User: The target is a putative Fis-like DNA-binding protein from Gammaproteobacteria.

Target sequence: MTKPLAKDPSTCAELGVAAEHTTAPLSDCVSQALADYFEQLEGHPAANLYEMLMTEVEVPLLKATLAHTNGNQSRAAEILGINRGTLRKKLKLYGL

Starting binder sequence: MKKVKKALKKAEKRGKKLIKAGKKTGAGKVATIIADNMVTTAKRLVKEAEKDPTETIPVQSKAFINLRADIATAIVAFIIANHPQ

Predicted structure:
């Protein structure tokens, strides 16, 4: 077991996150969450997983970047490394 | 449908905890954005499950609400661990 001990981190307890989530690589946390997800499907097919999951990551990414630039879409597009037209399309798609 | 609505209530509680933890460490704006998005998704999935009387959609919705909450929690924890000021 490579789980790091963090039995007293008050921040982790307040999040409801086990200590291993705060010290494990983000990729390991995502992998474990996906394993649990497939198990919870109880044999039912997963549907639209890529689109649903990527939307859930993309929306907060766009929102947080726009907040950082005080609503400046050109600066946000620069930070994100995407075309301004692409950013505007995504913002319209997500109702942002 | 009862299990899906319970998952929503759990996600709402986790969202409040994420916001509180983010504010304690200066990541309050980002934690709020992440938590609000997670809860909004959970509410939408409950509505979609209500529209479809088959067992497949409610099981899929419950599983995804939990997945989304786990990922939001991991991302906020990662942010807090990497930006302690």
């Amino acid at each position: 077991m490579t789980k790091p001990l963090a039995k007293d981190p008050s921040t982790c307890a307040e999040l409801g996150v086990a200590a291993e989530h705060t010290t494990a690589p983000l990729s390991d946390c995502v992998s474990q969450a996906l394993a649990d997800y497939f198990e919870q499907l109880e044999g039912h097919p997963a549907a639209n997983l890529y689109e649903m999951l990527m939307t859930e990551v993309e929306v907060p990414l766009l929102k947080a970047t726009l907040a950082h630039t005080n609503g400046n879409q050109s600066r946000a597009a620069e930070i994100l490394g995407i075309n301004r037209g692409t950013l505007r399309k995504k913002l319209k798609l997500y109702g942002l | 449908m009862k299990k899906v609505k319970k998952a929503l209530k759990k996600a709402e509680k986790r969202g409040k905890k994420l916001i509180k933890a983010g504010k304690k460490t200066g990541a309050g704006k980002v934690a709020t954005i992440i938590a609000d998005n997670m809860v909004t998704t959970a509410k939408r999935l409950v509505k979609e499950a209500e529209k479809d009387p088959t067992e497949t959609i409610p099981v899929q919705s419950k599983a995804f609400i939990n997945l989304r909450a786990d990922i939001a929690t991991a991302i906020v924890a990662f942010i807090i661990a990497n930006h302690p000021q």

Advisor: All structures and binding outcomes here are computed predictions, not experimental measurements.

User: The first trial makes Asp70Ile, Thr73Trp and Ala77Trp in the binder's third helix. What happens?

Advisor: It scores below the starting design, which remains the reference. Binder Asp70 originally sits near the like-charged target Asp36, while binder Thr73 and Ala77 have no steady contacts. Removing that repulsion might seem helpful, but the mutant cannot be placed confidently on the target, so its contacts offer no explanation.

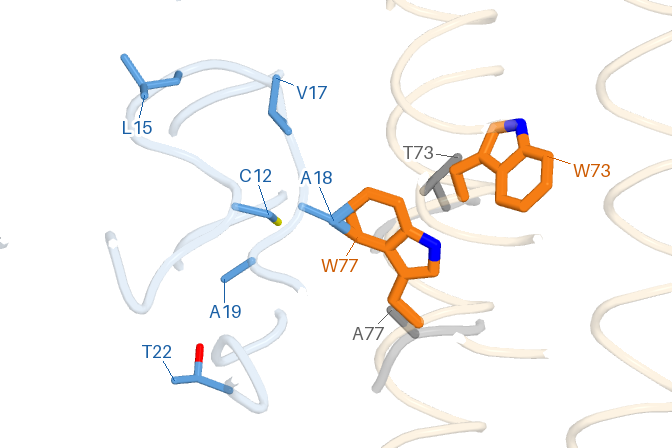
Binder Ala77Trp and Thr73Trp, with old side chains in gray, new ones in orange, and target residues including Cys12, Leu15 and Val17 in blue. Throughout, dashed lines are the polar contacts of just the one model drawn; only those that persist from model to model count as bonds in the text.

User: What about Glu55Pro, Pro58Met and Lys62Val, early in the same helix?

Advisor: This set is computed to be favorable and becomes the reference. Before and after, binder position 55 only grazes target His44, position 62 only grazes target Gln40, and position 58 has no lasting partner. The contacts therefore don't explain the gain. Proline generally suits the start of a helix better than its interior, so the benefit may lie in the binder's own fold.

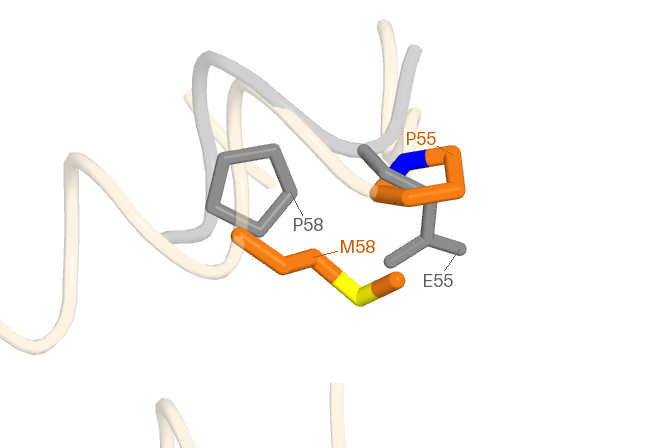
Binder Glu55Pro and Pro58Met, with no target residue near enough to draw.

User: How do Gln60Trp and Phe64Tyr fare in the third helix?

Advisor: By the score, the pair is inferior to the reference. Binder Gln60 hydrogen-bonds to the backbone of target Pro45, whereas tryptophan rests against target His44 instead. Binder Phe64 lies against target Tyr37 and Met52, and tyrosine keeps only Met52. Binder Thr56 also loses its hydrogen bond to target His44, so the larger rings may disturb both polar and nonpolar contacts.

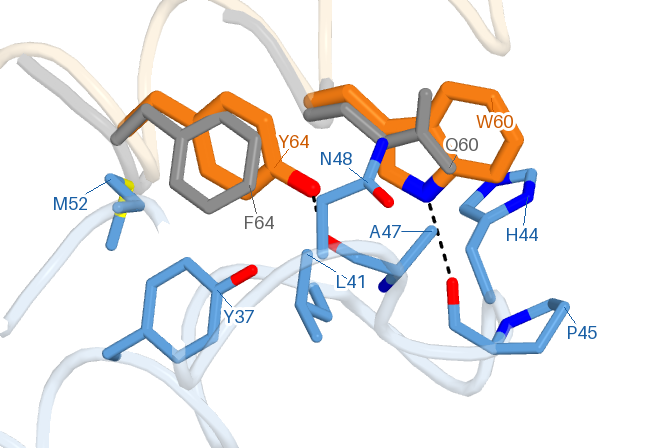
Binder Phe64Tyr and Gln60Trp, with target Tyr37, His44, Pro45 and Met52 among the residues shown.

User: And Ala21Val in the first helix, with Ala63Gln in the third?

Advisor: That combination scores below the reference. Binder Val21 gains contact with target Glu14 and Leu15, and binder Lys17 also reaches Glu14. Binder Ala63 nestles against target Tyr37 and Leu41; glutamine adds target Gln40, but binder Asn66 loses its hydrogen bond and packing with that residue. The longer side chain may be displacing a useful neighbor.

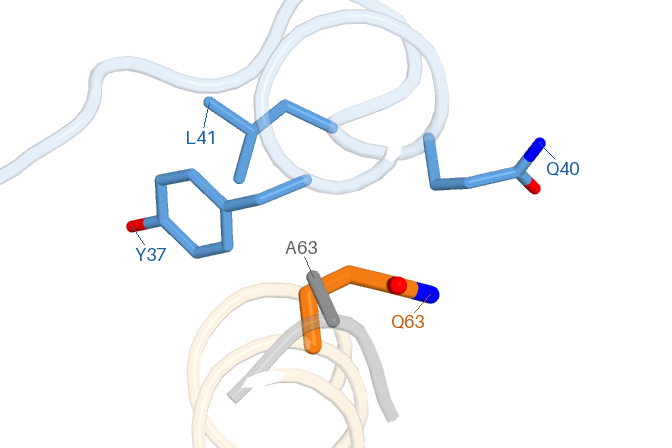
Binder Ala63Gln beside target Tyr37, Gln40 and Leu41.

User: What comes of Asn37Lys in the second helix, plus Leu67Met and Ala77Thr in the third?

Advisor: They are computed to be unfavorable. Binder Lys37 keeps target Val59 and adds Pro60, while binder position 77 stays marginal. Binder Leu67 fits against target Ala33, Leu34 and Tyr37; methionine trades Leu34 for target Leu49, and binder Ile71 loses target Val30. Branched leucine may fit this hydrophobic patch better, though its effect is not isolated.

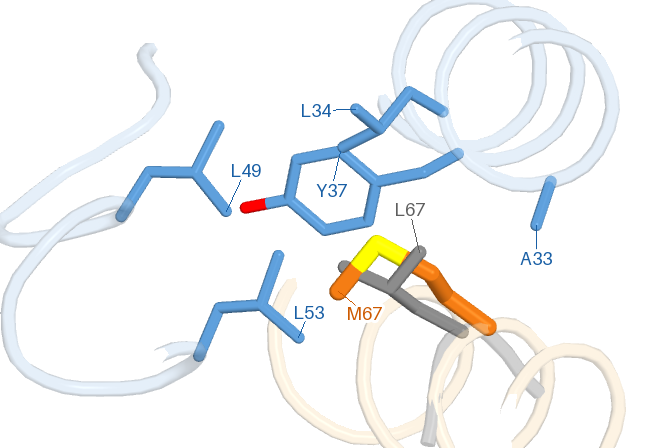
Binder Leu67Met among target Ala33, Leu34, Tyr37, Leu49 and Leu53.

User: Suppose the third helix takes Thr56Lys, Ala74Leu and Ala77Ser.

Advisor: The result is inferior by the score. Binder Thr56 packs against and hydrogen-bonds to target His44, but lysine only skims His44 and Pro45. Binder Leu74 extends alanine's contact with target Cys29 to Leu26 and Val30, and binder Ser77 has no steady partner. The added hydrophobic contact may not make up for the loss at target His44.

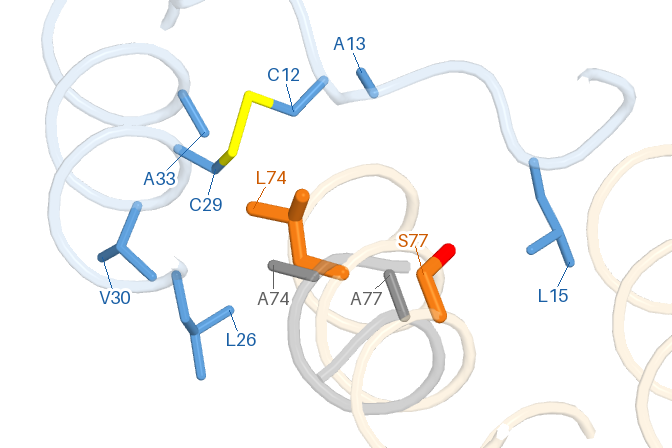
Binder Ala74Leu and Ala77Ser, with target residues including Leu15, Leu26, Cys29 and Val30.

User: How about Ala63Thr, Val76Phe and Ala77Tyr along that helix?

Advisor: This trial scores below the reference. Binder Phe76 loses valine's light touch on target Leu15, while binder Tyr77 reaches target Val17. New hydrogen bonds join binder Asn37 to target Glu56 and binder Arg68 to the backbone of target Met52. However, binder Thr63 adds contact with target Gln40 as binder Asn66 stops packing there. This echoes Ala63Gln and suggests crowding.

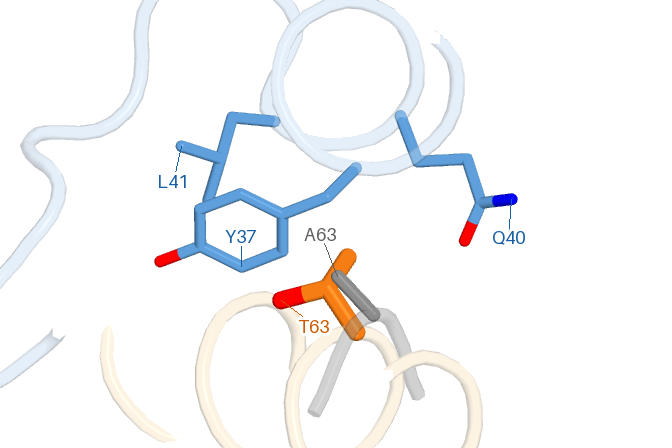
Binder Ala63Thr next to target Tyr37, Gln40 and Leu41.

User: What do Ala63Lys and Ala72Leu do, also in the third helix?

Advisor: They are computed to be strongly unfavorable. In the reference, binder Ala63 sits against target Tyr37 and Leu41, and binder Ala72 just brushes target Glu56. The mutant has no reliable predicted placement. A long, charged lysine plausibly fits poorly in alanine's snug, largely nonpolar site, although the leucine could contribute.

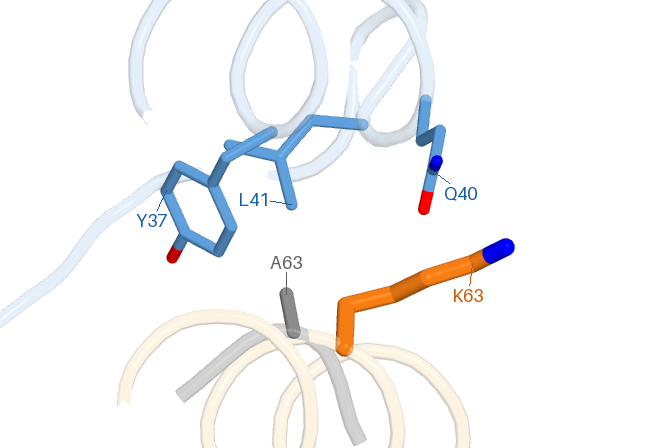
Binder Ala63Lys with target Tyr37, Gln40 and Leu41.

User: And Val62Met, Leu67Tyr and Phe78Val in the same helix?

Advisor: The design scores below the reference. Its position on the target is uncertain, so only the old contacts offer clues. Binder Val62 is peripheral, but binder Leu67 meets target Ala33, Leu34 and Tyr37, and binder Phe78 covers target Leu26. Tyrosine may be too bulky for the former patch, and valine too short for the latter.

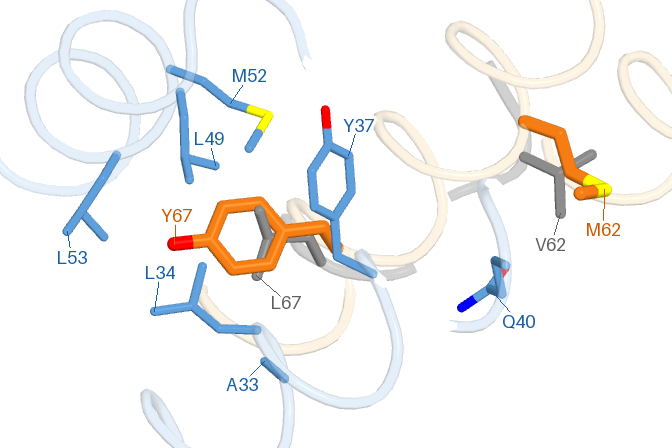
Binder Leu67Tyr and Val62Met, with target residues including Ala33, Leu34, Tyr37 and Gln40.

User: What is the outcome for Ala63His with Ala77Ser?

Advisor: It is far inferior by the score. No dependable complex emerges to show what replaces binder Ala63's packing against target Tyr37 and Leu41. Binder Ala77 hardly reaches the target to begin with, so histidine is the likelier cause. Glutamine, threonine, lysine and histidine at binder position 63 all accompany declines, suggesting limited room, though none is tested alone.

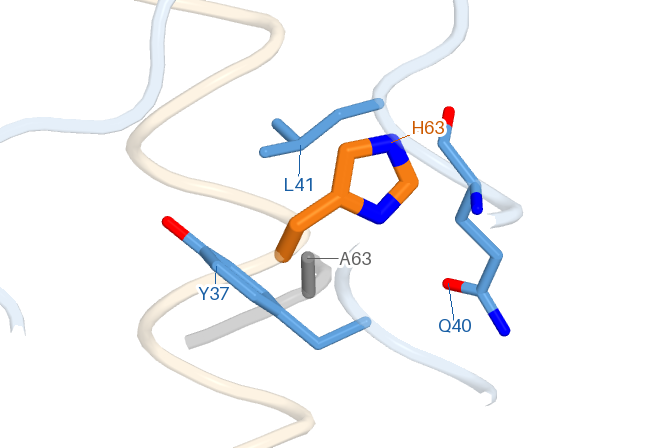
Binder Ala63His alongside target Tyr37, Gln40 and Leu41.

User: How does Lys17His in the first helix do with Phe78Trp in the third?

Advisor: The pair scores about level with the reference and is not kept. Binder His17 faintly touches target Leu15, where lysine has no stable contact. Binder Trp78 lies against target Leu26 just as phenylalanine does, so that site appears to accept another large aromatic ring.

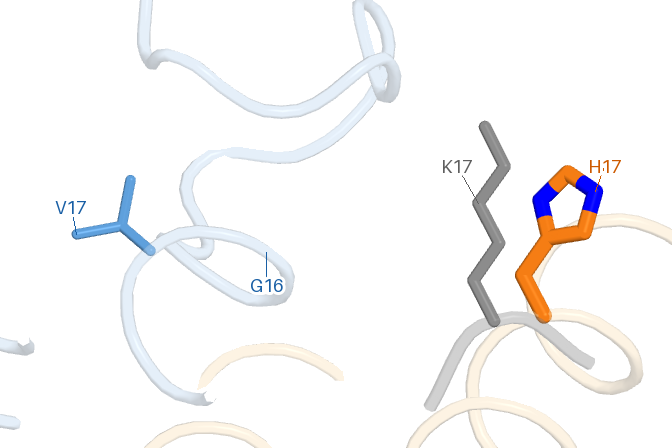
Binder Lys17His near target Gly16 and Val17.

User: What about Ile33Lys in the second helix, with Val59His and Ala77Tyr in the third?

Advisor: These mutations are computed to be unfavorable. Binder Ile33 packs against target Pro60, Lys63 and Ala64, and lysine gives all of that up. Binder Val59 contacts target Leu41 and His44; histidine leaves Leu41 and hydrogen-bonds to target Glu42 and His44. Binder Tyr77 only grazes target Thr22, and the binder shifts on the target. The new polar contacts seem not to replace the lost hydrophobic packing.

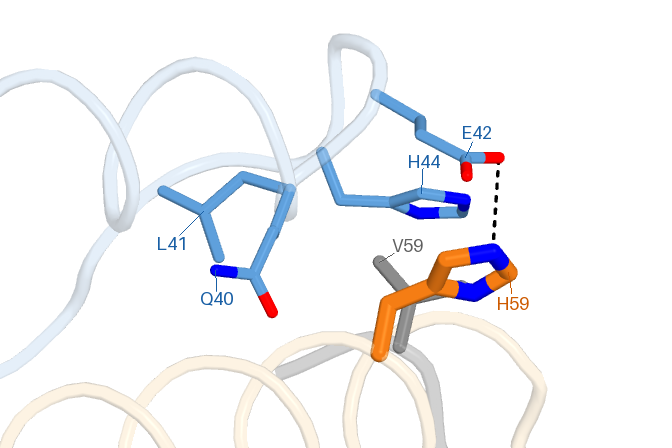
Binder Val59His with target Gln40, Leu41, Glu42 and His44.

User: What happens with Gln60Lys and Arg68Lys in the third helix?

Advisor: Together they score below the reference. Binder Lys68 preserves arginine's salt bridge to target Glu56 and its packing against Met52 and Glu56, adding a hydrogen bond to the Met52 backbone. Binder Lys60 leans on target His44 instead of bonding to the backbone of target Pro45, and binder Thr56 loses its hydrogen bond to His44. As in the Gln60Trp trial, disruption at this target loop may be the cost.

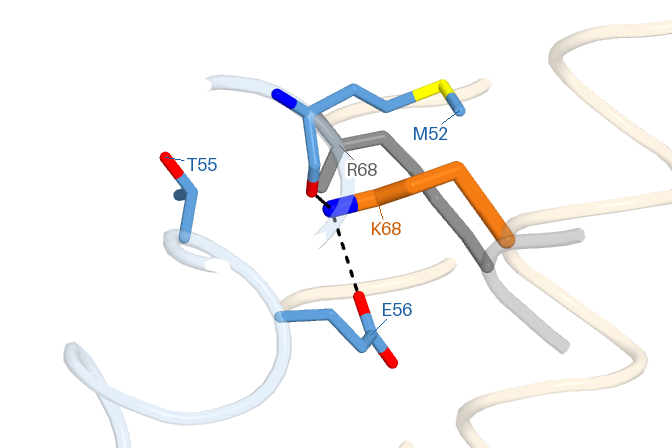
Binder Arg68Lys beside target Met52, Thr55 and Glu56.

User: And Ile19Lys in the first helix, with Arg68Ser in the third?

Advisor: This design is far superior by the score and becomes the reference. Binder Ser68 replaces arginine's salt bridge to target Glu56 with a hydrogen bond and no longer packs against target Met52. Binder Thr41 gains a hydrogen bond to Glu56, while binder Asn37 bonds to its backbone and packs against target Pro60. Binder Ile71 loses target Leu53.

The small serine may let the binder's second helix settle around target Glu56. Binder position 19 has no steady target contact in either form, but lysine could act through the fold, so the credit belongs to the pair.

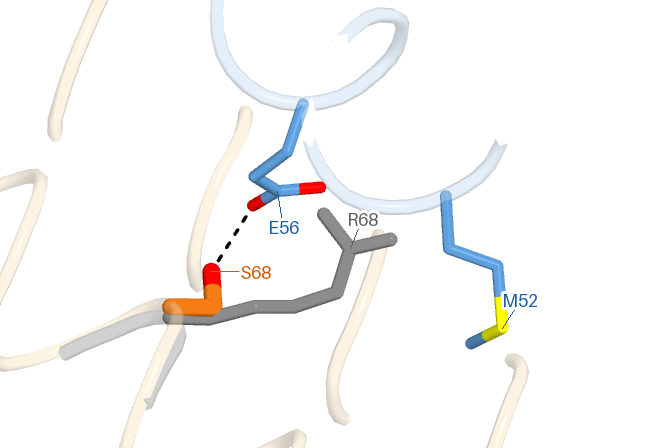
Binder Arg68Ser beside target Met52 and Glu56.

User: From there, what do Asn37His and Val59Thr do?

Advisor: They are computed to be roughly neutral, and the reference stands. Binder His37 gives up asparagine's bond to the backbone of target Glu56 but still hydrogen-bonds to that residue, packing against target Glu56, Val59 and Pro60. Binder Thr59, similar to valine in shape, keeps target Leu41 and His44. Preserving these partners may explain the tolerance.

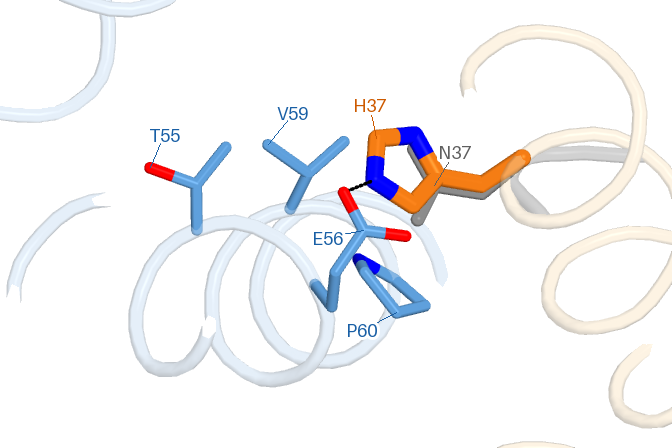
Binder Asn37His with target Thr55, Glu56, Val59 and Pro60.

User: How do Ala27Val and Asn37Arg in the second helix fare with Gln60Lys?

Advisor: They score about the same as the reference and are not carried forward. Binder position 27 still has no steady contact. Binder Arg37 exchanges the backbone hydrogen bond for a salt bridge with target Glu56 and lies against target Val59 and Pro60, while binder Phe64 loses target Leu49. Here binder Lys60 retains the bond to the backbone of target Pro45, so its earlier loss seems to depend on context.

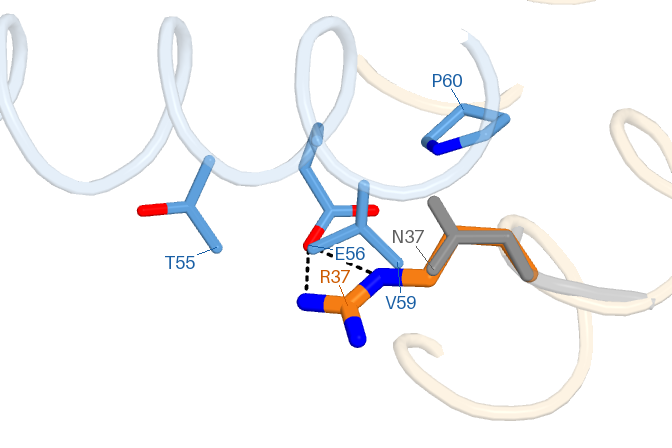
Binder Asn37Arg with target Thr55, Glu56, Val59 and Pro60.

User: Which design is best overall?

Advisor: The one carrying Ile19Lys, Glu55Pro, Pro58Met, Lys62Val and Arg68Ser. It scores far above the start, and its interface is predicted with confidence.

Final binder sequence: MKKVKKALKKAEKRGKKLKKAGKKTGAGKVATIIADNMVTTAKRLVKEAEKDPTPTIMVQSVAFINLSADIATAIVAFIIANHPQ

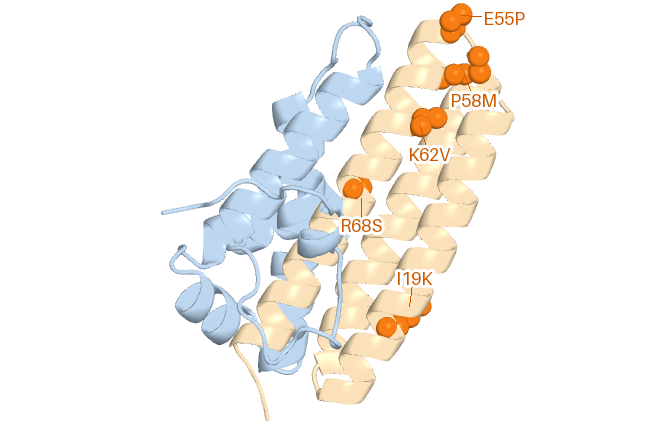
The whole final complex, with the target in pale blue, the binder in pale orange and side chains that differ from the start as orange spheres.

User: What does this target want from a binder?

Advisor: The predictions favor a closely fitted hydrophobic face, though grouped mutations make individual preferences inferences. On the binder's third helix, Phe64 meets target Tyr37, Met52 and Leu53; Leu67 meets target Ala33, Leu34 and Tyr37; and a large aromatic at 78 covers target Leu26. Binder position 63 appears best as alanine, and 59 as a compact valine or threonine. On the second helix, hydrophobic Ile33 suits the patch around target Pro60.

Among polar contacts, they favor hydrogen bonds from binder Thr56, Gln60 and Asn66 to target His44, the Pro45 backbone and Gln40, respectively. Target Glu56 is best served by a small polar serine at binder position 68, together with binder Thr41 and Asn37, where histidine or arginine also seems tolerated.

The predictions argue against enlarging binder Ala63, putting lysine at 33 or 56, or swapping Leu67 for methionine or tyrosine. Designs with bulky aromatics at binder positions 73, 76 or 77 also score below their reference, even when new contacts appear.